The target is a phage head-tail connector protein from Enterococcus, or possibly one domain of it. The site was a mostly helical surface flanked by loops, and the binder was a nanobody of 120 residues.

Target sequence: MVNLESIKNSMRIDHTIDDFFIKQLIDTAGEYIKSAIDSSATDKDMDNYQQFDLAVSLLAQHWYLNRQEANSERIPVTVQALIQQIRGAYYADH

Starting nanobody: QLQLVESGGGLVQPGGSLRLSCEASGFTDGISYMAWYRQAPGKQRELVAFIRSNGETYYADSVKGRFTISRDNAKNTVYLQMNSLRPEDTAIYYCAKAVFSRRRGPSIYWGKGTPVTVSS

Predicted starting complex, target first:
């Protein structure tokens, strides 16, 4: 599970005013990535793939840092690569 | 058409209680991702409490054990029960809702605020 404090430390945020927003970004990123892997993938399924937490963290940070720029459909190449790795493993297991 | 309407603020003595309400209308995801903020005169707006879509709650250290956030999905309303109020809780209290748009990404929509004064 991606931790609010760890993601804030990565971005060097030392205030709490955006904590609500960042928590929402973490949740939305998790749903986005699960859906990109498979429409029926669950949080329990993702426990088998350690790259999942990294992908969620990177996507949430991307959205936070670019929150004034309007395109949530563009995601970093690194996140795309992690999704493809997880998706490959997921379909091998299912 | 999007609207957040706070109510329930007022004047209360130290040790007293108030219940704030925030009714949301026009949002396609209802009352997912709702928060209460407050701003005292001369200070920055600060996060007080929030509730996630899965029902998990967060509280600032200054209000833990005294304040409770809850929601009623049938009424599209989020509440802040404030007990054991102190003079330092005096502020304008704002309801906030996180919204996500495919074009514009994530953002926060703010209510107008409801004033709370804790004084003898």
């Amino acid at each position: 599970m991606v931790n609010l404090e760890s993601i804030k430390n990565s971005m060097r945020i030392d205030h709490t005013i955006d904590d609500f927003f960042i928590k929402q970004l973490i949740d939305t990123a998790g749903e986005y990535i699960k859906s990109a892997i498979d429409s029926s993938a669950t949080d329990k399924d993702m426990d088998n793939y350690q790259q999942f937490d990294l992908a969620v963290s990177l996507l949430a940070q991307h959205w936070y840092l670019n929150r004034q720029e309007a395109n949530s459909e563009r995601i970093p190449v690194t996140v795309q690569a992690l999704i493809q790795q997880i998706r490959g493993a997921y379909y091998a297991d299912h | 058409q999007l609207q957040l309407v706070e109510s329930g603020g007022g004047l209360v003595q130290p040790g007293g209680s108030l219940r704030l309400s925030c009714e949301a209308s026009g949002f396609t995801d209802g009352i997912s991702y709702m928060a209460w903020y407050r701003q005292a005169p001369g200070k920055q707006r600060e996060l007080v409490a929030f509730i996630r879509s899965n029902g998990e709650t967060y509280y600032a250290d200054s209000v833990k054990g005294r304040f409770t956030i809850s929601r009623d999905n049938a009424k599209n309303t989020v509440y802040l029960q404030m007990n054991s109020l102190r003079p330092e809780d005096t502020a304008i209290y704002y309801c906030a809702k996180a919204v996500f748009s495919r074009r514009r990404g994530p953002s926060i929509y703010w209510g107008k605020g409801t004033p709370v004064t804790v004084s003898s």

Numbering runs sequentially along each chain and follows no antibody scheme. The site included the target's helical stretch from D19 to Y32, W63 on another helix, and loops around I17 and S72. All structures and binding effects here came from computation, not measurement. Each round mutated the incumbent, meaning the best nanobody so far.

Round 1 tried A98G in CDR3, where the alanine rested against target F20 and Q24. Predicted binding improved, and A98G was carried forward. The glycine only grazed those residues, while binder R104 gained a backbone hydrogen bond to target S72. Removing the methyl group may have let the loop settle differently.

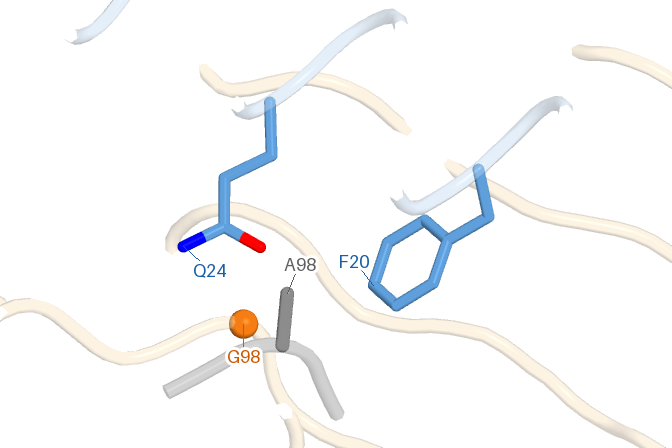
A98G beside target F20 and Q24, with the old side chain gray, the new one orange and target residues blue. In every panel, a dashed line is a polar contact in that particular model; the text counts only contacts that most of the models share.

Round 2 combined Y33F+S53T+G105P. Y33 in CDR1 lay against target F20, Q24 and D27 and hydrogen-bonded to D27; S53 in CDR2 brushed target D27, and G105 in CDR3 brushed target S72. The variant was predicted to lose much of its affinity. No reliable pose emerged, so the missing tyrosine hydroxyl and the stiff proline were only suspects.

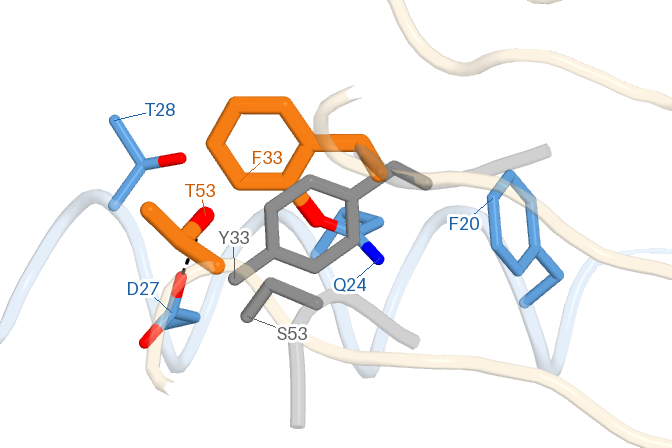
Y33F and S53T with target F20, Q24, D27 and T28.

Round 3 tested G98L, at the glycine lightly touching target F20 and Q24. All told, the modelled variant bound far more weakly. It could not be placed with confidence, though a leucine plausibly crowded the loop against the helix.

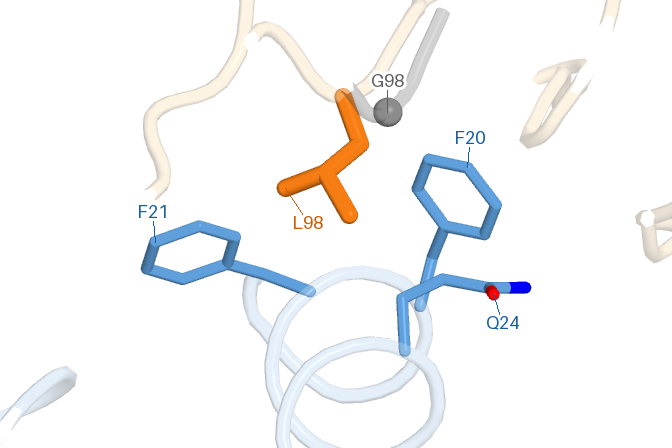
G98L with target F20, F21 and Q24.

Round 4 made Y58D+V99S+F100Y. Y58 in CDR2 grazed target T16 and D19; in CDR3, V99 had a backbone hydrogen bond to target Q24, and F100 lay on target T28 and W63. I read the prediction as a large loss for binding. Without a dependable pose, contacts could not explain it, although an aspartate near target D19 might have been repelled.

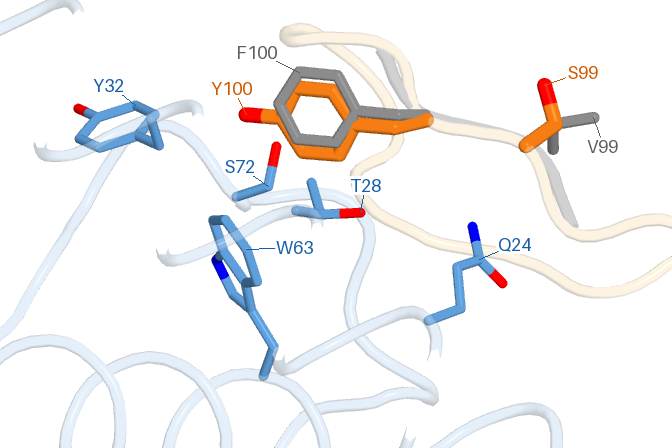
F100Y and V99S with target Q24, T28, Y32, W63 and S72.

Round 5 put R102I+R103Y+S107T into CDR3. R102 skimmed target E73, R103 shared a backbone hydrogen bond with it, and S107 skimmed target F21 and Q24. Computed binding worsened. I102 had no lasting contact, Y103 bonded to the backbone of target S72 instead, and T107 behaved like the serine. Binder R104 lost its bond to S72, suggesting a less favorable alignment of the two loops.

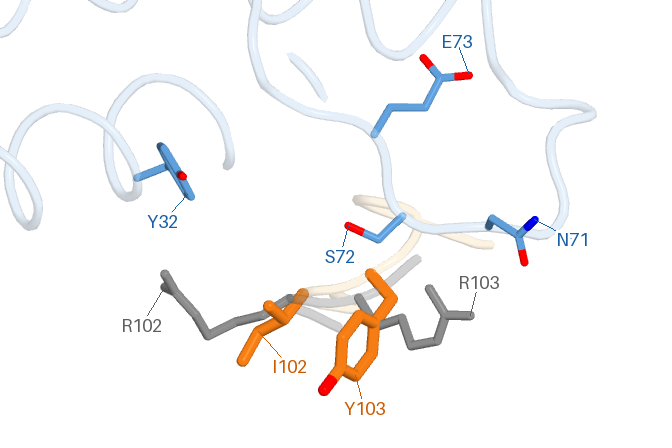
R103Y and R102I with target Y32, N71, S72 and E73.

Round 6 tried R104K, at the arginine with the backbone hydrogen bond to target S72. The variant was expected to keep roughly the affinity of the incumbent, which stayed in place. The lysine only brushed target E69, A70 and S72, so that bond seemed dispensable, at least with the positive charge retained.

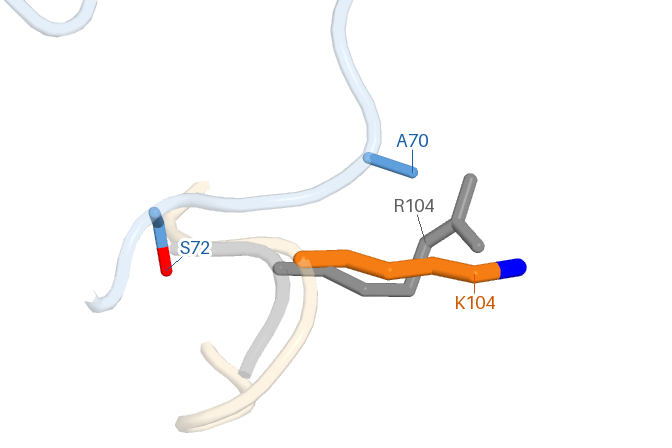
R104K with target A70 and S72.

Round 7 paired Y33F+R104L, changing the residues hydrogen-bonded to target D27 and S72, respectively. Overall, the variant was predicted to bind far more weakly. No trustworthy pose was found. Both designs containing Y33F had now fared badly, which pointed toward the hydroxyl's bond to D27, although neither isolated it.

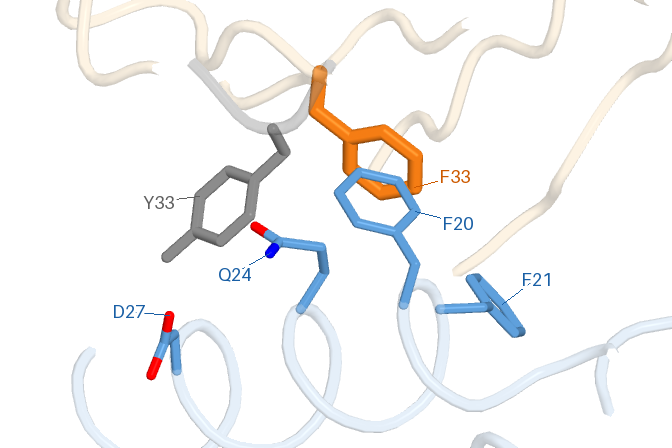
Y33F with target F20, F21, Q24 and D27.

Round 8 tested R52M+V99S. R52 in CDR2 formed a salt bridge with target D27 but also pressed against the positively charged target K23; V99 had its backbone bond to target Q24. As I saw it, this was a predicted gain, and both mutations joined A98G in the incumbent. M52 still lay against K23, S99 kept the backbone bond, and binder E56 gained a salt bridge with K23. Methionine probably preserved the packing while removing charge repulsion, though the serine may also have contributed.

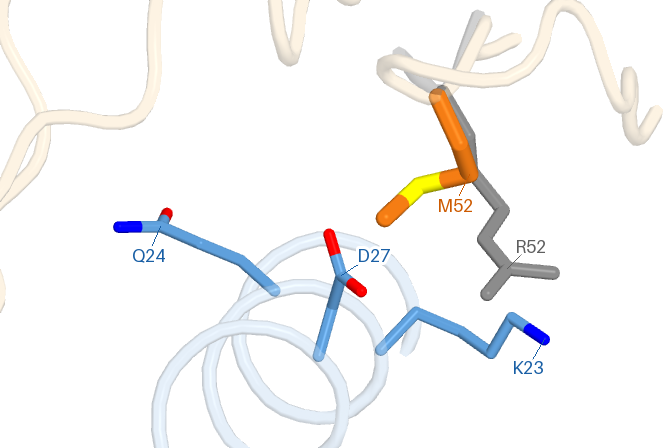
R52M with target K23, Q24 and D27.

Round 9 made Y58W+R102F. In the new incumbent, Y58 touched and hydrogen-bonded to target K23, while R102 had a backbone hydrogen bond to target S72 and a salt bridge with target E73. Modelled binding worsened. W58 lay against target T16 and F102 against E73, and this aromatic packing apparently did not repay the lost polar contacts.

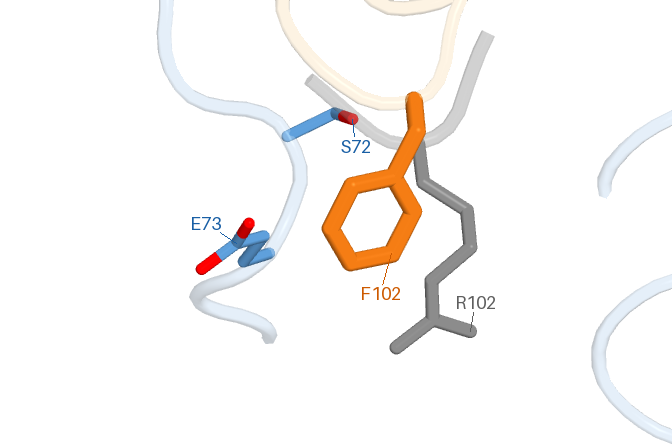
R102F with target S72 and E73.

Round 10 tried G105S, at a glycine just reaching target S72. The variant was predicted to lose affinity. The serine grazed target W63 and S72, which explained little; the loop may need glycine's backbone freedom here.

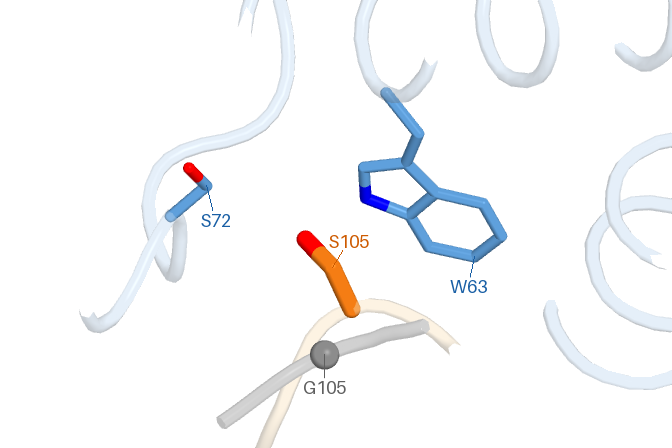
G105S with target W63 and S72.

Round 11 tested R102G, at the arginine engaging target S72 and E73. On balance, the computed variant bound more weakly. Glycine held no stable contact. This single mutation supported a role for the arginine, probably through its salt bridge, though added flexibility could also have mattered.

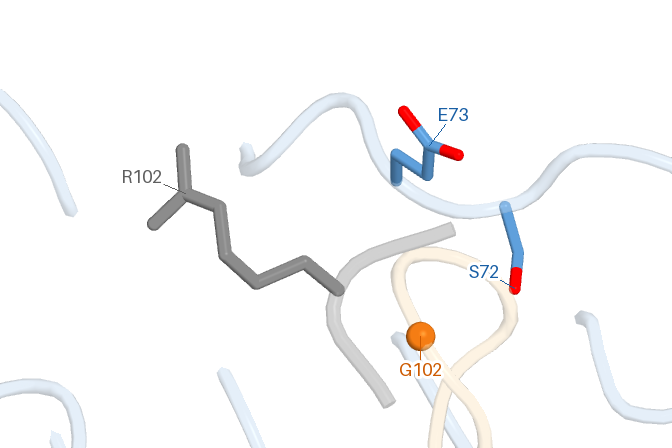
R102G with target S72 and E73.

Round 12 combined G98N+R102L, replacing the glycine near target F20 and Q24 and the arginine bonded to target S72 and E73. I took the result as a large predicted loss. N98 pressed on target F20, F21 and Q24 and hydrogen-bonded to Q24, while L102 lay on target Y32 and W63. Binder S99 lost its backbone bond to Q24, so the new contacts may have come at the price of displacing the loop.

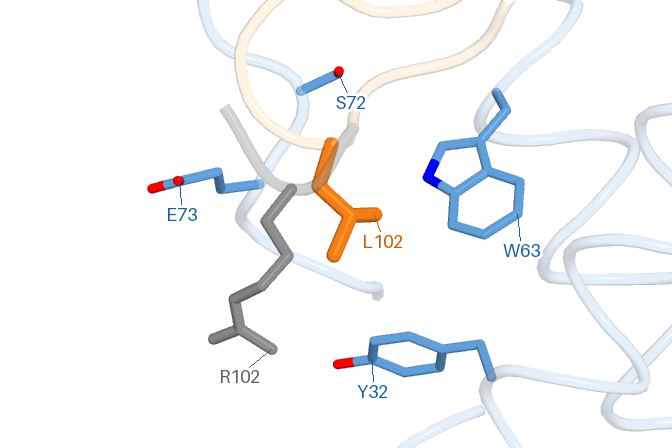
R102L with target Y32, W63, S72 and E73.

Round 13 made F100G, at a ring nestled against target T28, Y32, W63 and S72. Predicted binding declined. G100 made no persistent contact, binder S99 lost its bond to target Q24, and binder P106 picked up contacts with Q24 and T28. That rearrangement seemed a poor substitute for an aromatic ring covering the patch.

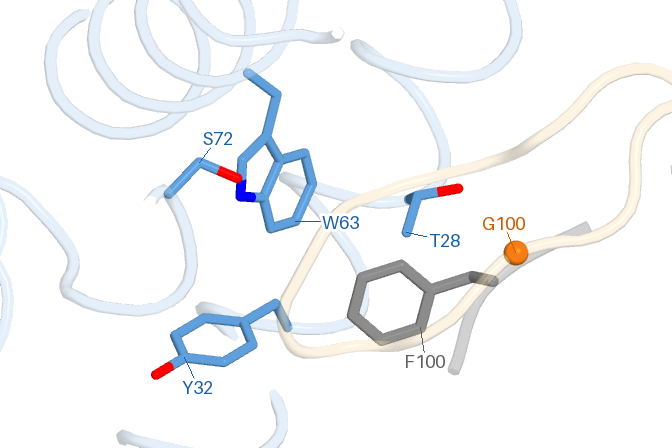
F100G with target T28, Y32, W63 and S72.

Round 14 tried G98Y+F100M+R102N, changing the glycine by target F20 and Q24, the ring on the target's W63 patch and the arginine paired with target E73. The variant was expected to lose affinity. Y98 spread over target F20, F21, Q24, L25 and T28, hydrogen-bonding to T28; M100 kept only W63, and N102 scarcely reached E73. The salt bridge from binder E56 to target K23 and the bond from binder S99 to Q24 both disappeared, suggesting a shift across the interface.

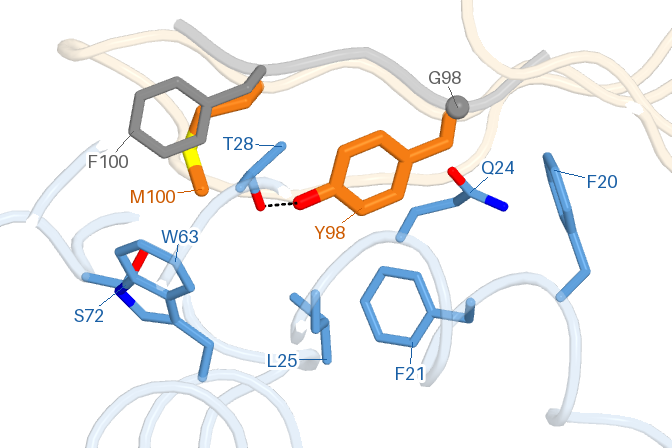
G98Y and F100M with target F20, F21, Q24, L25, T28, W63 and S72.

Round 15 paired R102L+P106W. The arginine engaged target S72 and E73, and the CDR3 proline sat on target F21, L25 and W63. Altogether, the modelled variant bound more weakly. L102 touched target Y32, W63 and E73 and bonded to the S72 backbone, but could form no salt bridge. W106 lay on target F20, F21 and Q24, perhaps crowding its neighbors, since binder I108 lost F21 and binder S99 lost its bond to Q24.

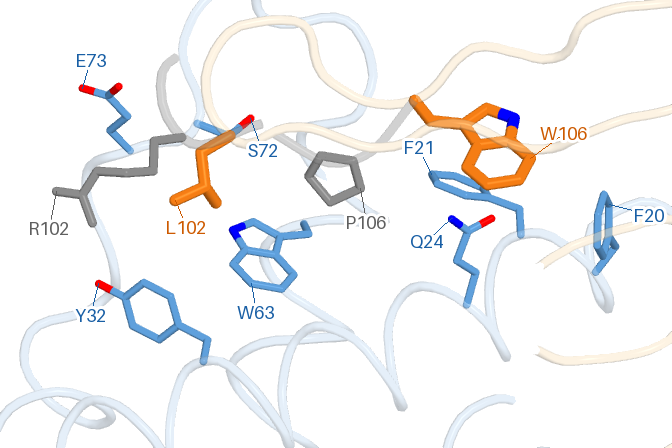
R102L and P106W with target F20, F21, Q24, Y32, W63, S72 and E73.

Round 16 tested Y58N+F100Y+S101D. Y58 hydrogen-bonded to target K23, F100 covered the target's W63 patch, and S101 had a backbone hydrogen bond to target S72. To my eye this was a computed gain, and all three mutations entered the incumbent. Y100 lay on target T28 and W63, while N58 and D101 had no lasting contacts. Binder R103 gained a backbone bond with S72, and binder P106 reached T28. The loop may have seated better, but no single mutation could be credited.

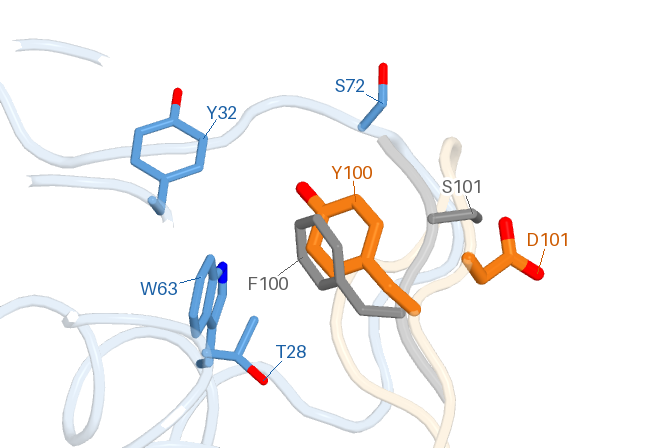
F100Y and S101D with target T28, Y32, W63 and S72.

Round 17 made I31S+Y33D+R103D. I31 in CDR1 had no regular partner, Y33 held target F20, Q24 and D27, and R103 bonded to the backbone of target S72. Binding worsened in the prediction. Neither S31 nor D103 held a contact, and binder Y100 lost target W63. D33 still touched F20 but placed a negative charge near D27, a likely source of repulsion.

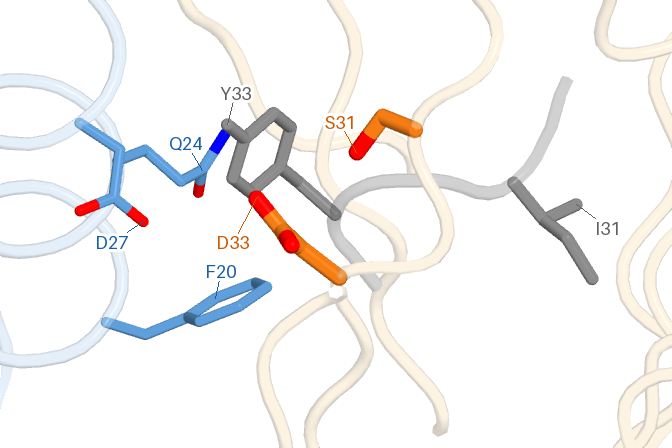
Y33D and I31S with target F20, Q24 and D27.

Round 18 combined G98S+Y100F+R104E. The glycine skimmed target F20 and Q24, the tyrosine lay on target T28 and W63, and the arginine rested on target A70. The variant was predicted to lose a great deal of affinity. S98 pressed on F20 and Q24 and hydrogen-bonded to Q24, F100 kept the ring's contacts, and E104 brushed target E69, A70 and S72. Binder S99 and R103 lost their backbone bonds to the target. Crowding at position 98 and repulsion from E69 were both plausible causes.

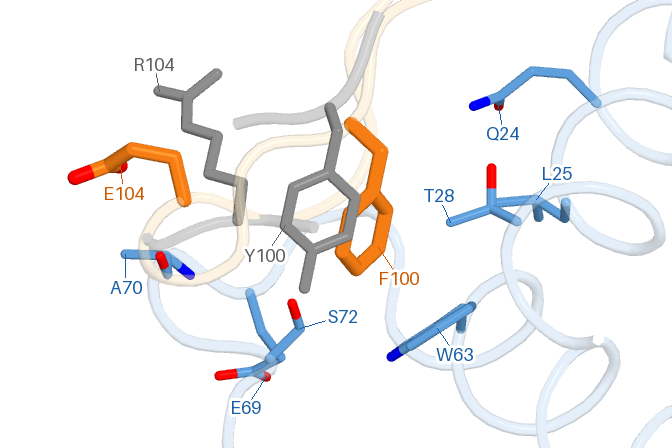
Y100F and R104E with target Q24, L25, T28, W63, E69, A70 and S72.

Round 19 tried Y33V+R104I, at the tyrosine on target F20, Q24 and D27 and the arginine on target A70. All told, the computed variant bound far more weakly. V33 retained only F20, while I104 made a backbone hydrogen bond to target S72. Valine presumably lacked the reach and the hydroxyl to engage D27, although losing the arginine may also have hurt.

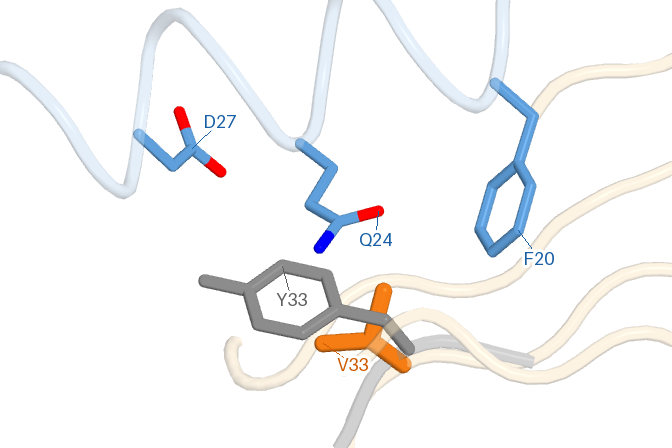
Y33V with target F20, Q24 and D27.

The best design was the incumbent from round 16, carrying R52M+Y58N+A98G+V99S+F100Y+S101D. It was predicted to bind far better than the starting nanobody, with moderate confidence in its modelled interface.

Final nanobody: QLQLVESGGGLVQPGGSLRLSCEASGFTDGISYMAWYRQAPGKQRELVAFIMSNGETNYADSVKGRFTISRDNAKNTVYLQMNSLRPEDTAIYYCAKGSYDRRRGPSIYWGKGTPVTVSS

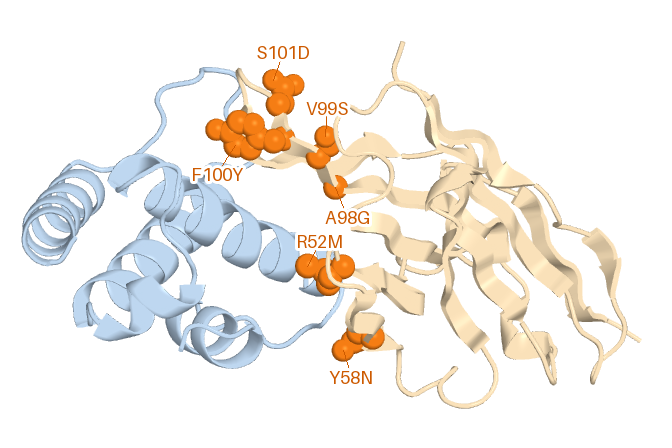
The whole final complex, with the target pale blue, the binder pale orange and side chains that differ from the start as orange spheres.

The predictions favor a binder that surrounds target F20 with nonpolar surface, supplied here by Y33, A35, L47, F50 and I108, of which only Y33 was varied. Tyrosine appears to suit position 33 because it both packs on the helix and hydrogen-bonds to target D27; every replacement fared worse, though always alongside other mutations. Near target K23, the favored arrangement is a neutral methionine at binder position 52 with the acidic E56 close by.

In CDR3, the predictions favor glycine at 98 and 105, an aromatic ring at 100 against target T28 and W63, and a compact proline at 106. They also favor keeping arginine at 102, although its salt bridge was not among the final contacts, and arginine or lysine at 104. Backbone hydrogen bonds to target Q24 and S72 appear to hold this loop in place. The changes to avoid are side chains at 98, even ones that add contacts, and like charges beside target K23, D27 or E69.